Side-chain swaps in a nanobody against a Streptomyces macro domain protein

The starting design is a nanobody that sits against a helix and a neighboring stretch of loop and strand on its target, the macro domain-containing protein from the sno 5' region of Streptomyces nogalater. Every structure and binding effect described here is computed, not measured.

Target sequence: MTTITLVQGDITRQHADALVNAANSSLLGGGGVDGAIHRRGGPAILAECRALRASRYGEGLPTGRAVATTAGDLDARWVIHTVGPVWSSTEDRSDLLASCYRESLRLAGELGARTVAFPALSTGVYRWPMGDAARIAVETVRTTPTAVEEVRFVLFDTHAYDTFARELGDAGHAGHAGHPG

Starting nanobody: QWQLVESGGGLVQAGGSLRLSCTASGRTISTLNMGWYRQTAGNEREWVAYINVYDVTAYADSVKGRFTISRDNAKNTVYLQMNSLKPEDTAVYYCAAKEAPGAQGLKPRYFDSWGQGTPVTVSS

Predicted starting complex, target first:
Amino acid sequence: MTTITLVQGDITRQHADALVNAANSSLLGGGGVDGAIHRRGGPAILAECRALRASRYGEGLPTGRAVATTAGDLDARWVIHTVGPVWSSTEDRSDLLASCYRESLRLAGELGARTVAFPALSTGVYRWPMGDAARIAVETVRTTPTAVEEVRFVLFDTHAYDTFARELGDAGHAGHAGHPG
Amino acid sequence: QWQLVESGGGLVQAGGSLRLSCTASGRTISTLNMGWYRQTAGNEREWVAYINVYDVTAYADSVKGRFTISRDNAKNTVYLQMNSLKPEDTAVYYCAAKEAPGAQGLKPRYFDSWGQGTPVTVSS
């Protein structure tokens, strides 16, 4: 049984086996969480990302996929890079966002990670509405079989934290009211 | 029982070069992620360079362009070629190793095996 925990804070200061990066398909850095991970984690992360771009991800990491690198100077064993979808009001890309969580958990299990910290994927420059992102994240983690023991959502500000907290309560309440799972 | 042994340290003038060697005995390095670290008195060990089992390399900003890490699996040795040395490079240099695919972070606590260190002094 995977425990879901919430923390308000900076993902780059977390201690966990794996830290999930909100990457773009180039794997070569960006803003937001991605920028912070590369700045605090140092150059080894980018070096491994470049090697992936020179080999099995020559055309970039596809949306909804995940890949691991060194965590560099971060307090972790791995960084798991995943590429979330850009939010669209006219096309439902929710399965791609869910795939980020599923694929990150699959990879974490393969690596032997017991704790995995996630940001709120796609809610920064990709503009996914926080409430819907939280629903997808919590639902996907709860329904994905995994050997990971703790999934920690690390939310940057109070709005994100409260939104994920409500979703954890609502999802638990909804499960009690109508679904045995 | 296996060990890492550093050699090649010494006294050198600013602008000079040294090559450090780290030789493993009792274990092949081909399955190890390896790094070089340095330490000055009263400070924590500072990461310098990294090489993984796929020969992907990375360097601290303070040494990039001047230092090169490499490995020779046949000699069971990792090297640190240090060029254009500065007084700020004065430290005890340590070789470190970790099993792949275990923890791949670069903080010293993620490395299980360390050499005894080789002192490097760069004079003005």

Residues are numbered sequentially along each chain, not by an antibody scheme. On the helix, the binder's CDR2 residues Y50 and N52 hydrogen-bond to target E48, while binder W47, V56 and A58 supply packing. The binder's CDR3, from A103 to Y110, runs along target residues T70 to W78, often bonding through its backbone. Each step applies one or more swaps to the current lead, the best design so far.

1. What does Q104I+G105W do in CDR3? Prediction: Computed binding goes down sharply, and the starting design stays. Both original residues make backbone hydrogen bonds with target R77, and binder Q104 also rests on target T70 and W78. The variant cannot be placed reliably. A branched isoleucine or bulky tryptophan may disturb the backbone pairing, but their effects cannot be separated.

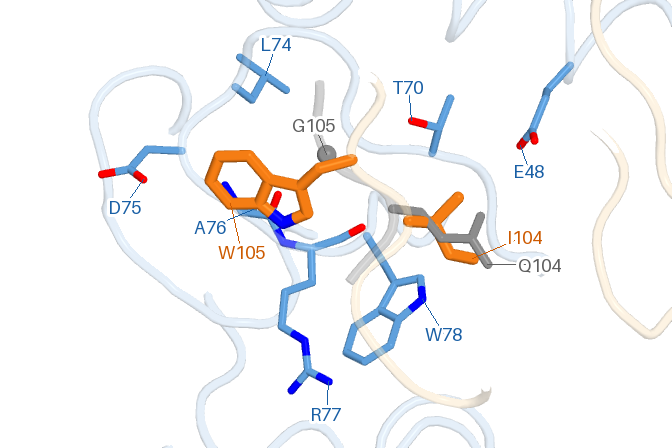
Q104I+G105W near target T70, R77 and W78, with old side chains in gray, new ones in orange and target residues in blue. Each close-up shows one of several predicted models, with close polar atoms joined by dashes; a bond that most other predictions lack is treated as absent in the text.

2. Does K107R, one positive side chain for another, matter? Prediction: The variant is predicted to bind far better and becomes the current lead. Like lysine, arginine lies against target D73, L74 and D75 and hydrogen-bonds to the D73 backbone. It also adds a salt bridge with D73, probably because its broad guanidinium group can reach backbone and carboxylate together.

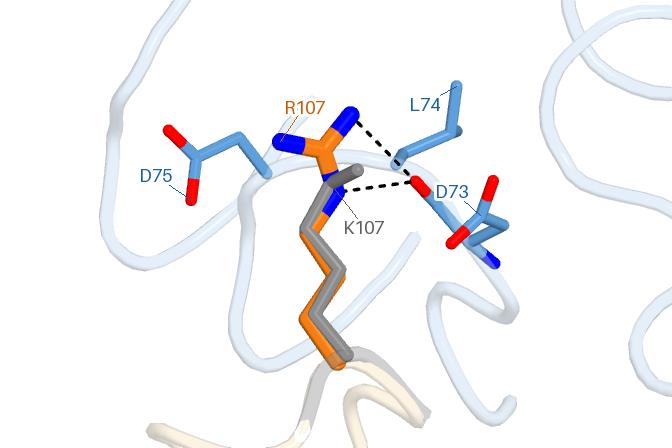
K107R beside target D73, L74 and D75.

3. How does V56M+Q104N+G105Q fare? Prediction: It is expected to reduce affinity greatly and is dropped. In the current lead, binder V56 sits against target A47, E48 and A51, while binder Q104 and G105 pair with the backbone of target R77. No dependable arrangement emerges afterward. Losing glycine's compactness is one possible cause, though any of the swaps could contribute.

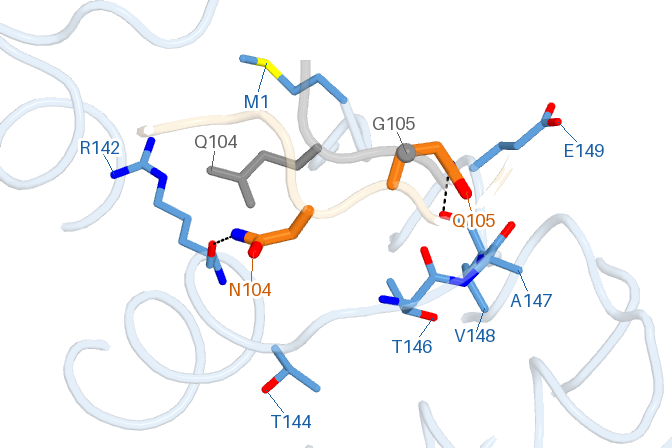
Q104N+G105Q, with the old binder overlaid on the new pose, near target R142, T144 and E149.

4. What comes of Y54L+K98Q+Q104R? Prediction: The combination is computed to be strongly unfavorable, so the current lead holds. Binder Y54 and K98 have no lasting contact with the target, whereas Q104 engages target T70, R77 and W78. The variant's position is uncertain, and the contacts do not reveal which swap is responsible.

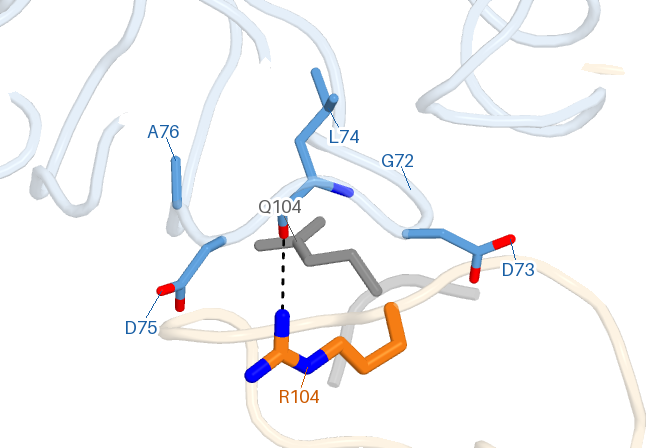
Q104R, with the old binder overlaid on the new pose, beside target G72 through A76.

5. And K98Q+A103S+Q104R? Prediction: Computed binding goes up, and all three swaps are carried forward. Binder Q98 stays off the interface, and S103 only grazes target R77 and W78, where alanine rested on R77. Binder R104 keeps just the backbone hydrogen bond to target T70. These contacts do not explain the gain. K98Q and Q104R also appear in step 4, so the accompanying swap evidently matters.

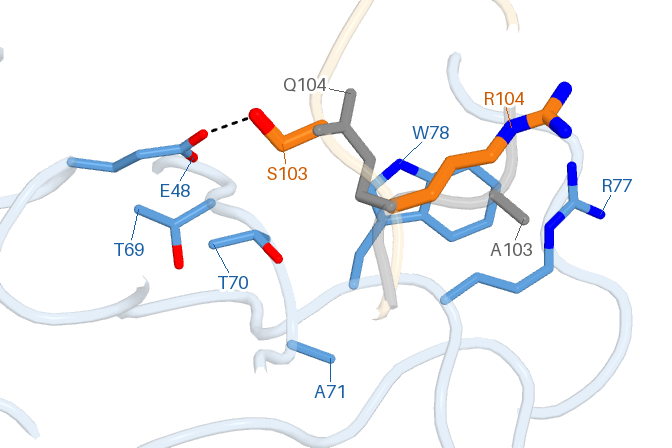
A103S+Q104R among target E48, T70, R77 and W78.

6. What is the effect of Y54L+P101R? Prediction: The pair is predicted to improve binding slightly and joins the current lead. Neither position steadily touches the target before or after, but binder G102 gains a backbone hydrogen bond to target W78. Removing the neighboring proline may let the loop adjust, although that swap is not tested alone.

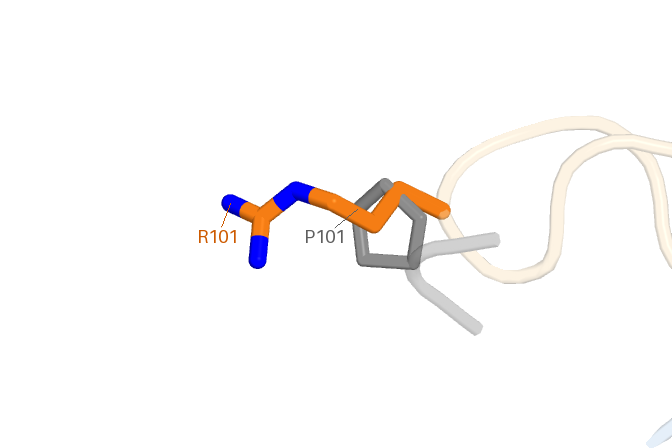
P101R, with no target residue close enough to draw.

7. Where does V56K+G105L take the design? Prediction: It is predicted to bind far worse and is set aside. Binder V56 had packed against target A47 and E48, and binder G105 had paired with the backbone of target R77. Lysine might seem a natural partner for that glutamate, yet the complex has no well-defined arrangement. Crowding at the former glycine is plausible but unproven.

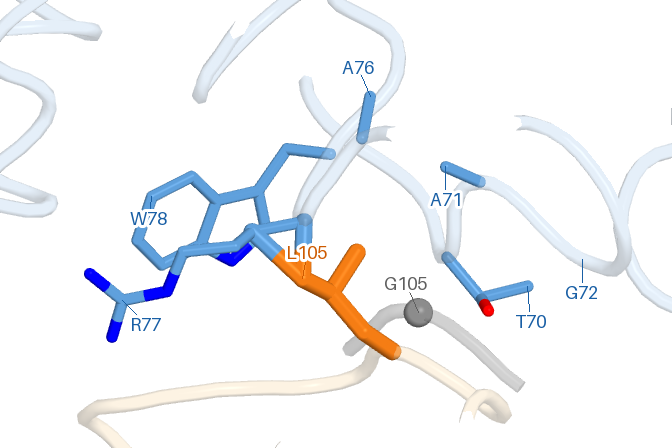
G105L near target T70, G72, A76 and R77.

8. What happens with R104W+R109S? Prediction: Computed binding drops steeply, leaving the current lead in place. By now binder R104 lies on target T70 and W78 and makes backbone hydrogen bonds with T70, A71 and R77, while binder R109 forms a salt bridge with target D75. The variant cannot be positioned with confidence. Tryptophan's bulk, the lost positive charges or both could account for this.

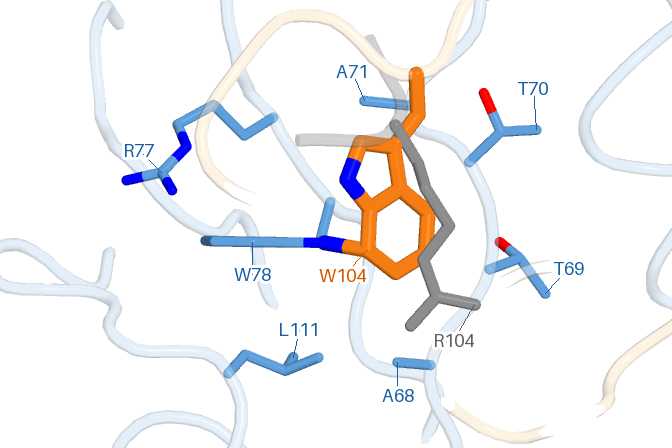
R104W beside target T70, R77, W78 and L111.

9. What if R107K restores the original lysine? Prediction: The reversal is expected to reduce affinity severely, so arginine stays. In the current lead, binder R107 forms salt bridges with both target D73 and D75, and with lysine no reliable complex emerges. Together with step 2, this suggests that the acidic loop favors arginine's shape and hydrogen-bonding reach beyond its charge alone.

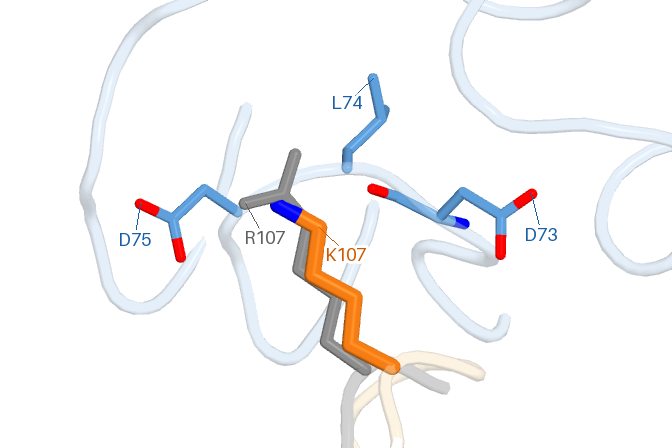
R107K alongside target D73, L74 and D75.

10. How does Y50N play out in CDR2? Prediction: This swap is computed to be highly unfavorable and is not kept. The binder's tyrosine leans on target A44 and hydrogen-bonds to target E48. With asparagine, the nanobody's placement becomes uncertain. Asparagine can donate a hydrogen bond too, but it is probably too short to do both jobs.

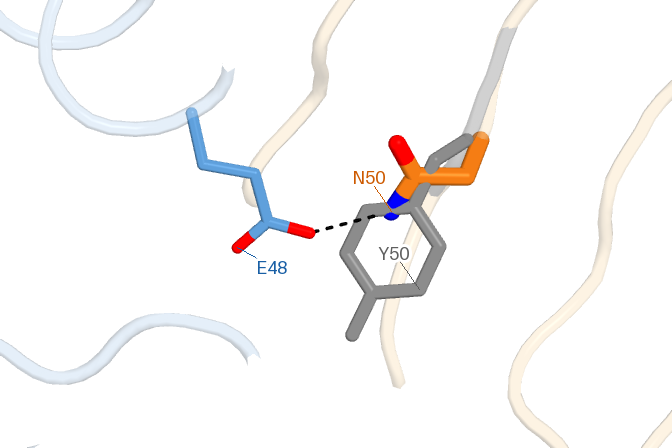
Y50N, with the old binder overlaid on the new pose, near target E48.

11. What about Y50A at the same position? Prediction: Computed binding again falls a long way, and tyrosine remains. Alanine has neither a ring to lay on target A44 nor a hydroxyl to offer target E48, and no clear binding mode appears. Both the polar and the nonpolar replacement point to a need for tyrosine's reach.

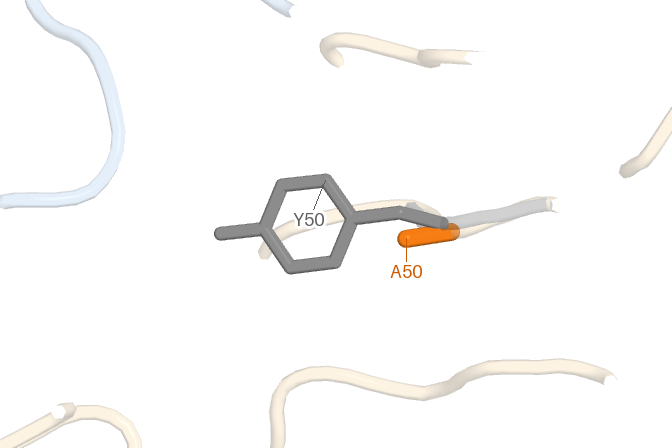
Y50A, with the old binder overlaid on the new pose and no target residue near enough to show.

12. Does D55G, which removes a negative charge from CDR2, make a difference? Prediction: Computed binding is essentially unchanged, and the current lead stands. Neither aspartate nor glycine makes a persistent target contact here. Elsewhere, binder R109 picks up a hydrogen bond to target H15, with no evident overall benefit.

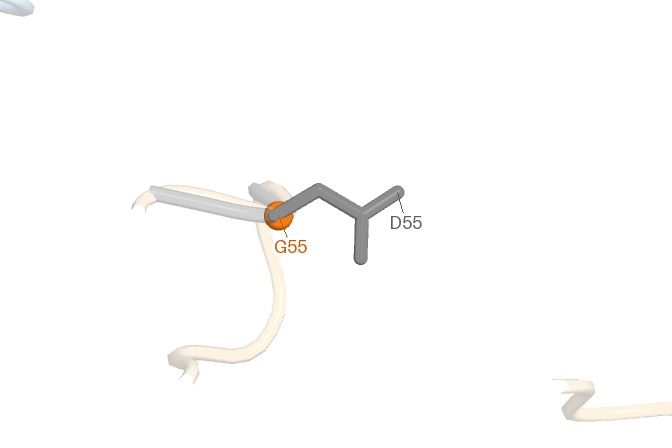
D55G, with no target residue within drawing range.

13. What follows from V56L+Y110S? Prediction: The pair is predicted to impair binding greatly and is discarded. Binder Y110 lies across target D75, A76 and R77, hydrogen-bonding to the D75 side chain and the backbones of D75 and A76. Serine is unlikely to span that surface, and leucine could also crowd the place of binder V56 against target A47 and E48. Without a trustworthy pose, the cause stays open.

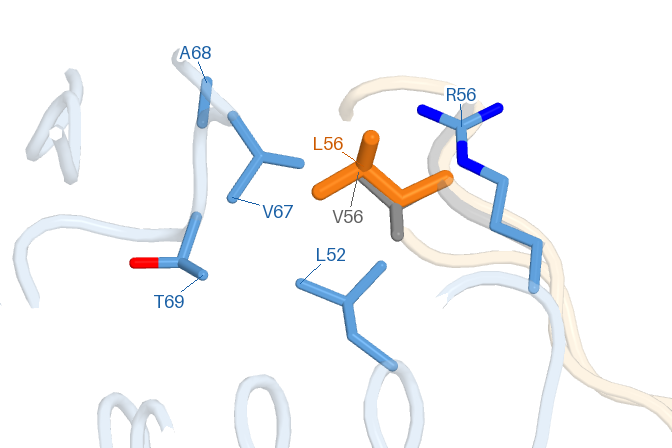
V56L, with the old binder overlaid on the new pose, near target L52, R56 and V67.

14. How does the design respond to S103Q+R107Q+R109H? Prediction: It is predicted to bind much worse, and nothing is carried forward. Binder S103 had hydrogen-bonded to target R77, and the two arginines had supplied the salt bridges to target D73 and D75. The variant has no settled position. Neutral glutamine and mostly uncharged histidine probably suit those aspartates poorly.

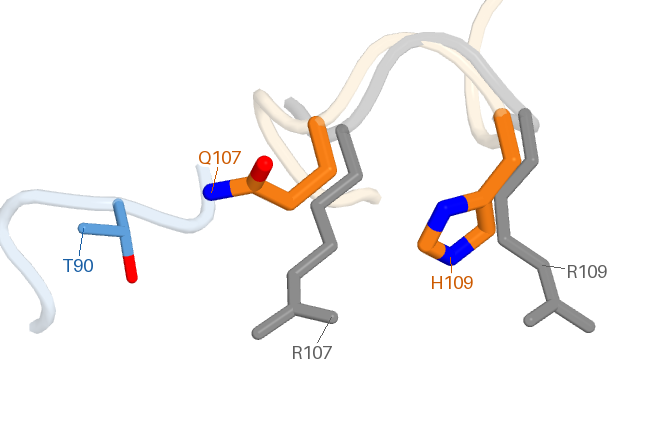
R107Q+R109H, with the old binder overlaid on the new pose, near target T90.

15. What does L32Y+T57I+E99N, a swap in each CDR, do? Prediction: Computed binding goes down markedly, so the current lead is retained. Binder positions 32 and 99 still lack steady contacts, and 57 still only brushes target A47. However, binder S103 shifts from target R77 toward E48, T69 and T70. Binder G102 loses its bond to target W78, and binder R104 its packing on target T70. The cost may be indirect, through a rearranged CDR3.

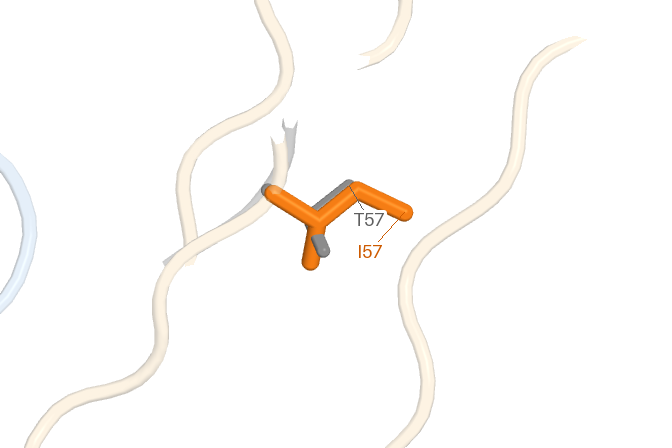
T57I, with no target residue close enough to appear.

16. What does reversing a charge with R109E do? Prediction: It is expected to reduce affinity sharply and is rejected. Binder R109 pairs with target D75, and the glutamate variant cannot be placed reliably. The likely reason is that an attraction gives way to repulsion between two carboxylates.

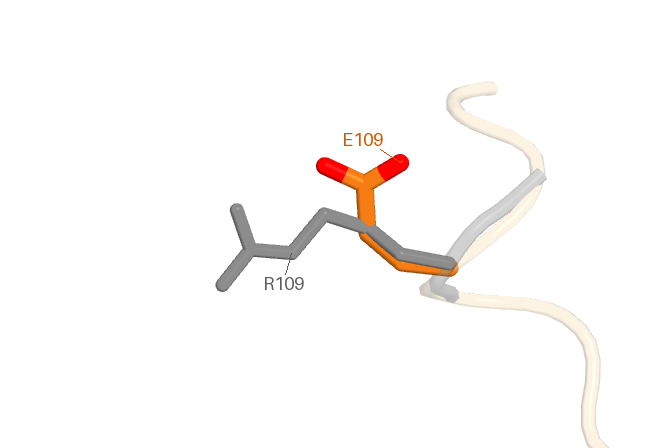
R109E, with the old binder overlaid on the new pose and no target residue in drawing range.

17. How does S103N+L106Y turn out? Prediction: It is computed to be very unfavorable, and the current lead stays. Binder S103 touches and hydrogen-bonds to target R77, while binder L106 rests on target G72 and pairs with its backbone. The new arrangement is too uncertain to interpret, though either larger side chain might keep the loop from lying close.

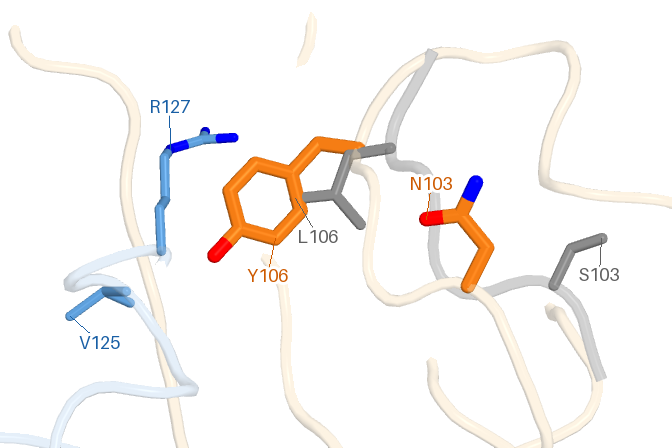
S103N+L106Y, with the old binder overlaid on the new pose, near target V125 and R127.

18. What results from V53T+E99N+R101L? Prediction: The variant is predicted to bind about as well as the current lead and does not replace it. Binder positions 53 and 99 remain off the interface, while L101 now grazes target W78 and L111. Binder Y50 gains packing on target T70, and binder G102 moves its hydrogen bond from target W78 to R77. Binder R107 loses its salt bridge with target D75 and approaches the like-charged target R40. These gains and losses may cancel.

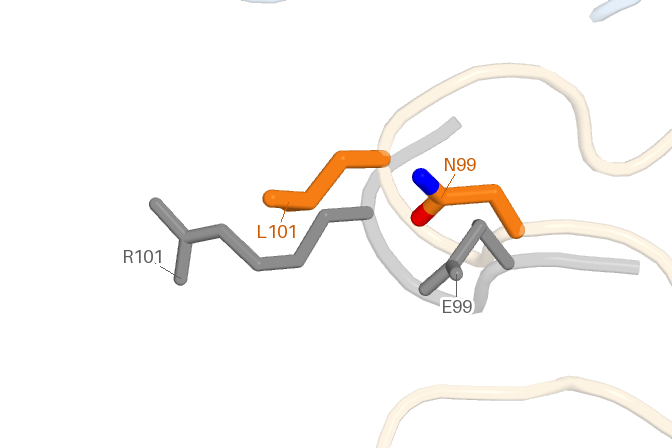
E99N+R101L, with no target residue near enough to draw.

The best design overall is the one from step 6, carrying Y54L+K98Q+P101R+A103S+Q104R+K107R. It is predicted to bind far better than the starting nanobody, and its interface is modelled with confidence.

Final nanobody: QWQLVESGGGLVQAGGSLRLSCTASGRTISTLNMGWYRQTAGNEREWVAYINVLDVTAYADSVKGRFTISRDNAKNTVYLQMNSLKPEDTAVYYCAAQEARGSRGLRPRYFDSWGQGTPVTVSS

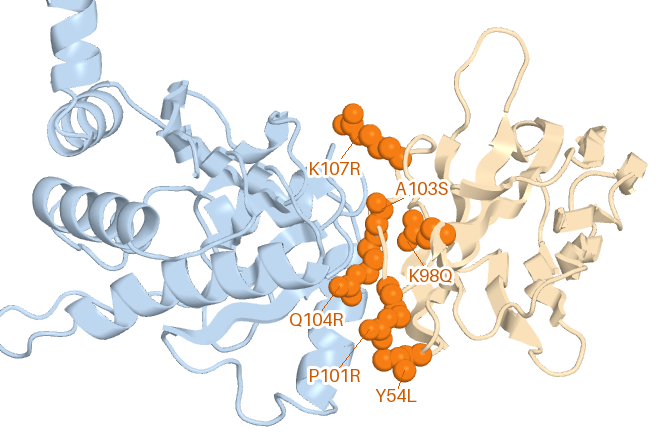
The whole final complex, with the target in pale blue, the binder in pale orange and side chains that differ from the start as orange spheres.

So what does this target want from a binder? The predictions favor arginines at binder positions 107 and 109, facing the acidic loop that holds target D73 and D75. K107R is the only gain traced to a single swap. On the helix, they favor tyrosine at binder position 50, reaching target A44 and E48. Binder W47, N52, V56 and A58 complete that patch, and binder Y110 covers target D75 to R77, although none of these is tested alone.

The predictions also favor a CDR3 whose backbone, from G102 to L106, can hydrogen-bond along target T70 to W78. The best design does this with a small serine at 103, arginine at 104, glycine at 105 and leucine at 106. Every variant that replaces binder G105 or V56 is predicted to bind far worse, though always alongside other swaps.

The clearest things to avoid in the binder are lysine at 107, a negative charge at 109 and a short side chain at 50. Positions outside the interface, such as binder 53 and 55, look more tolerant, but even swaps with little direct contact are worth checking for their predicted effect on how CDR3 lies against the target.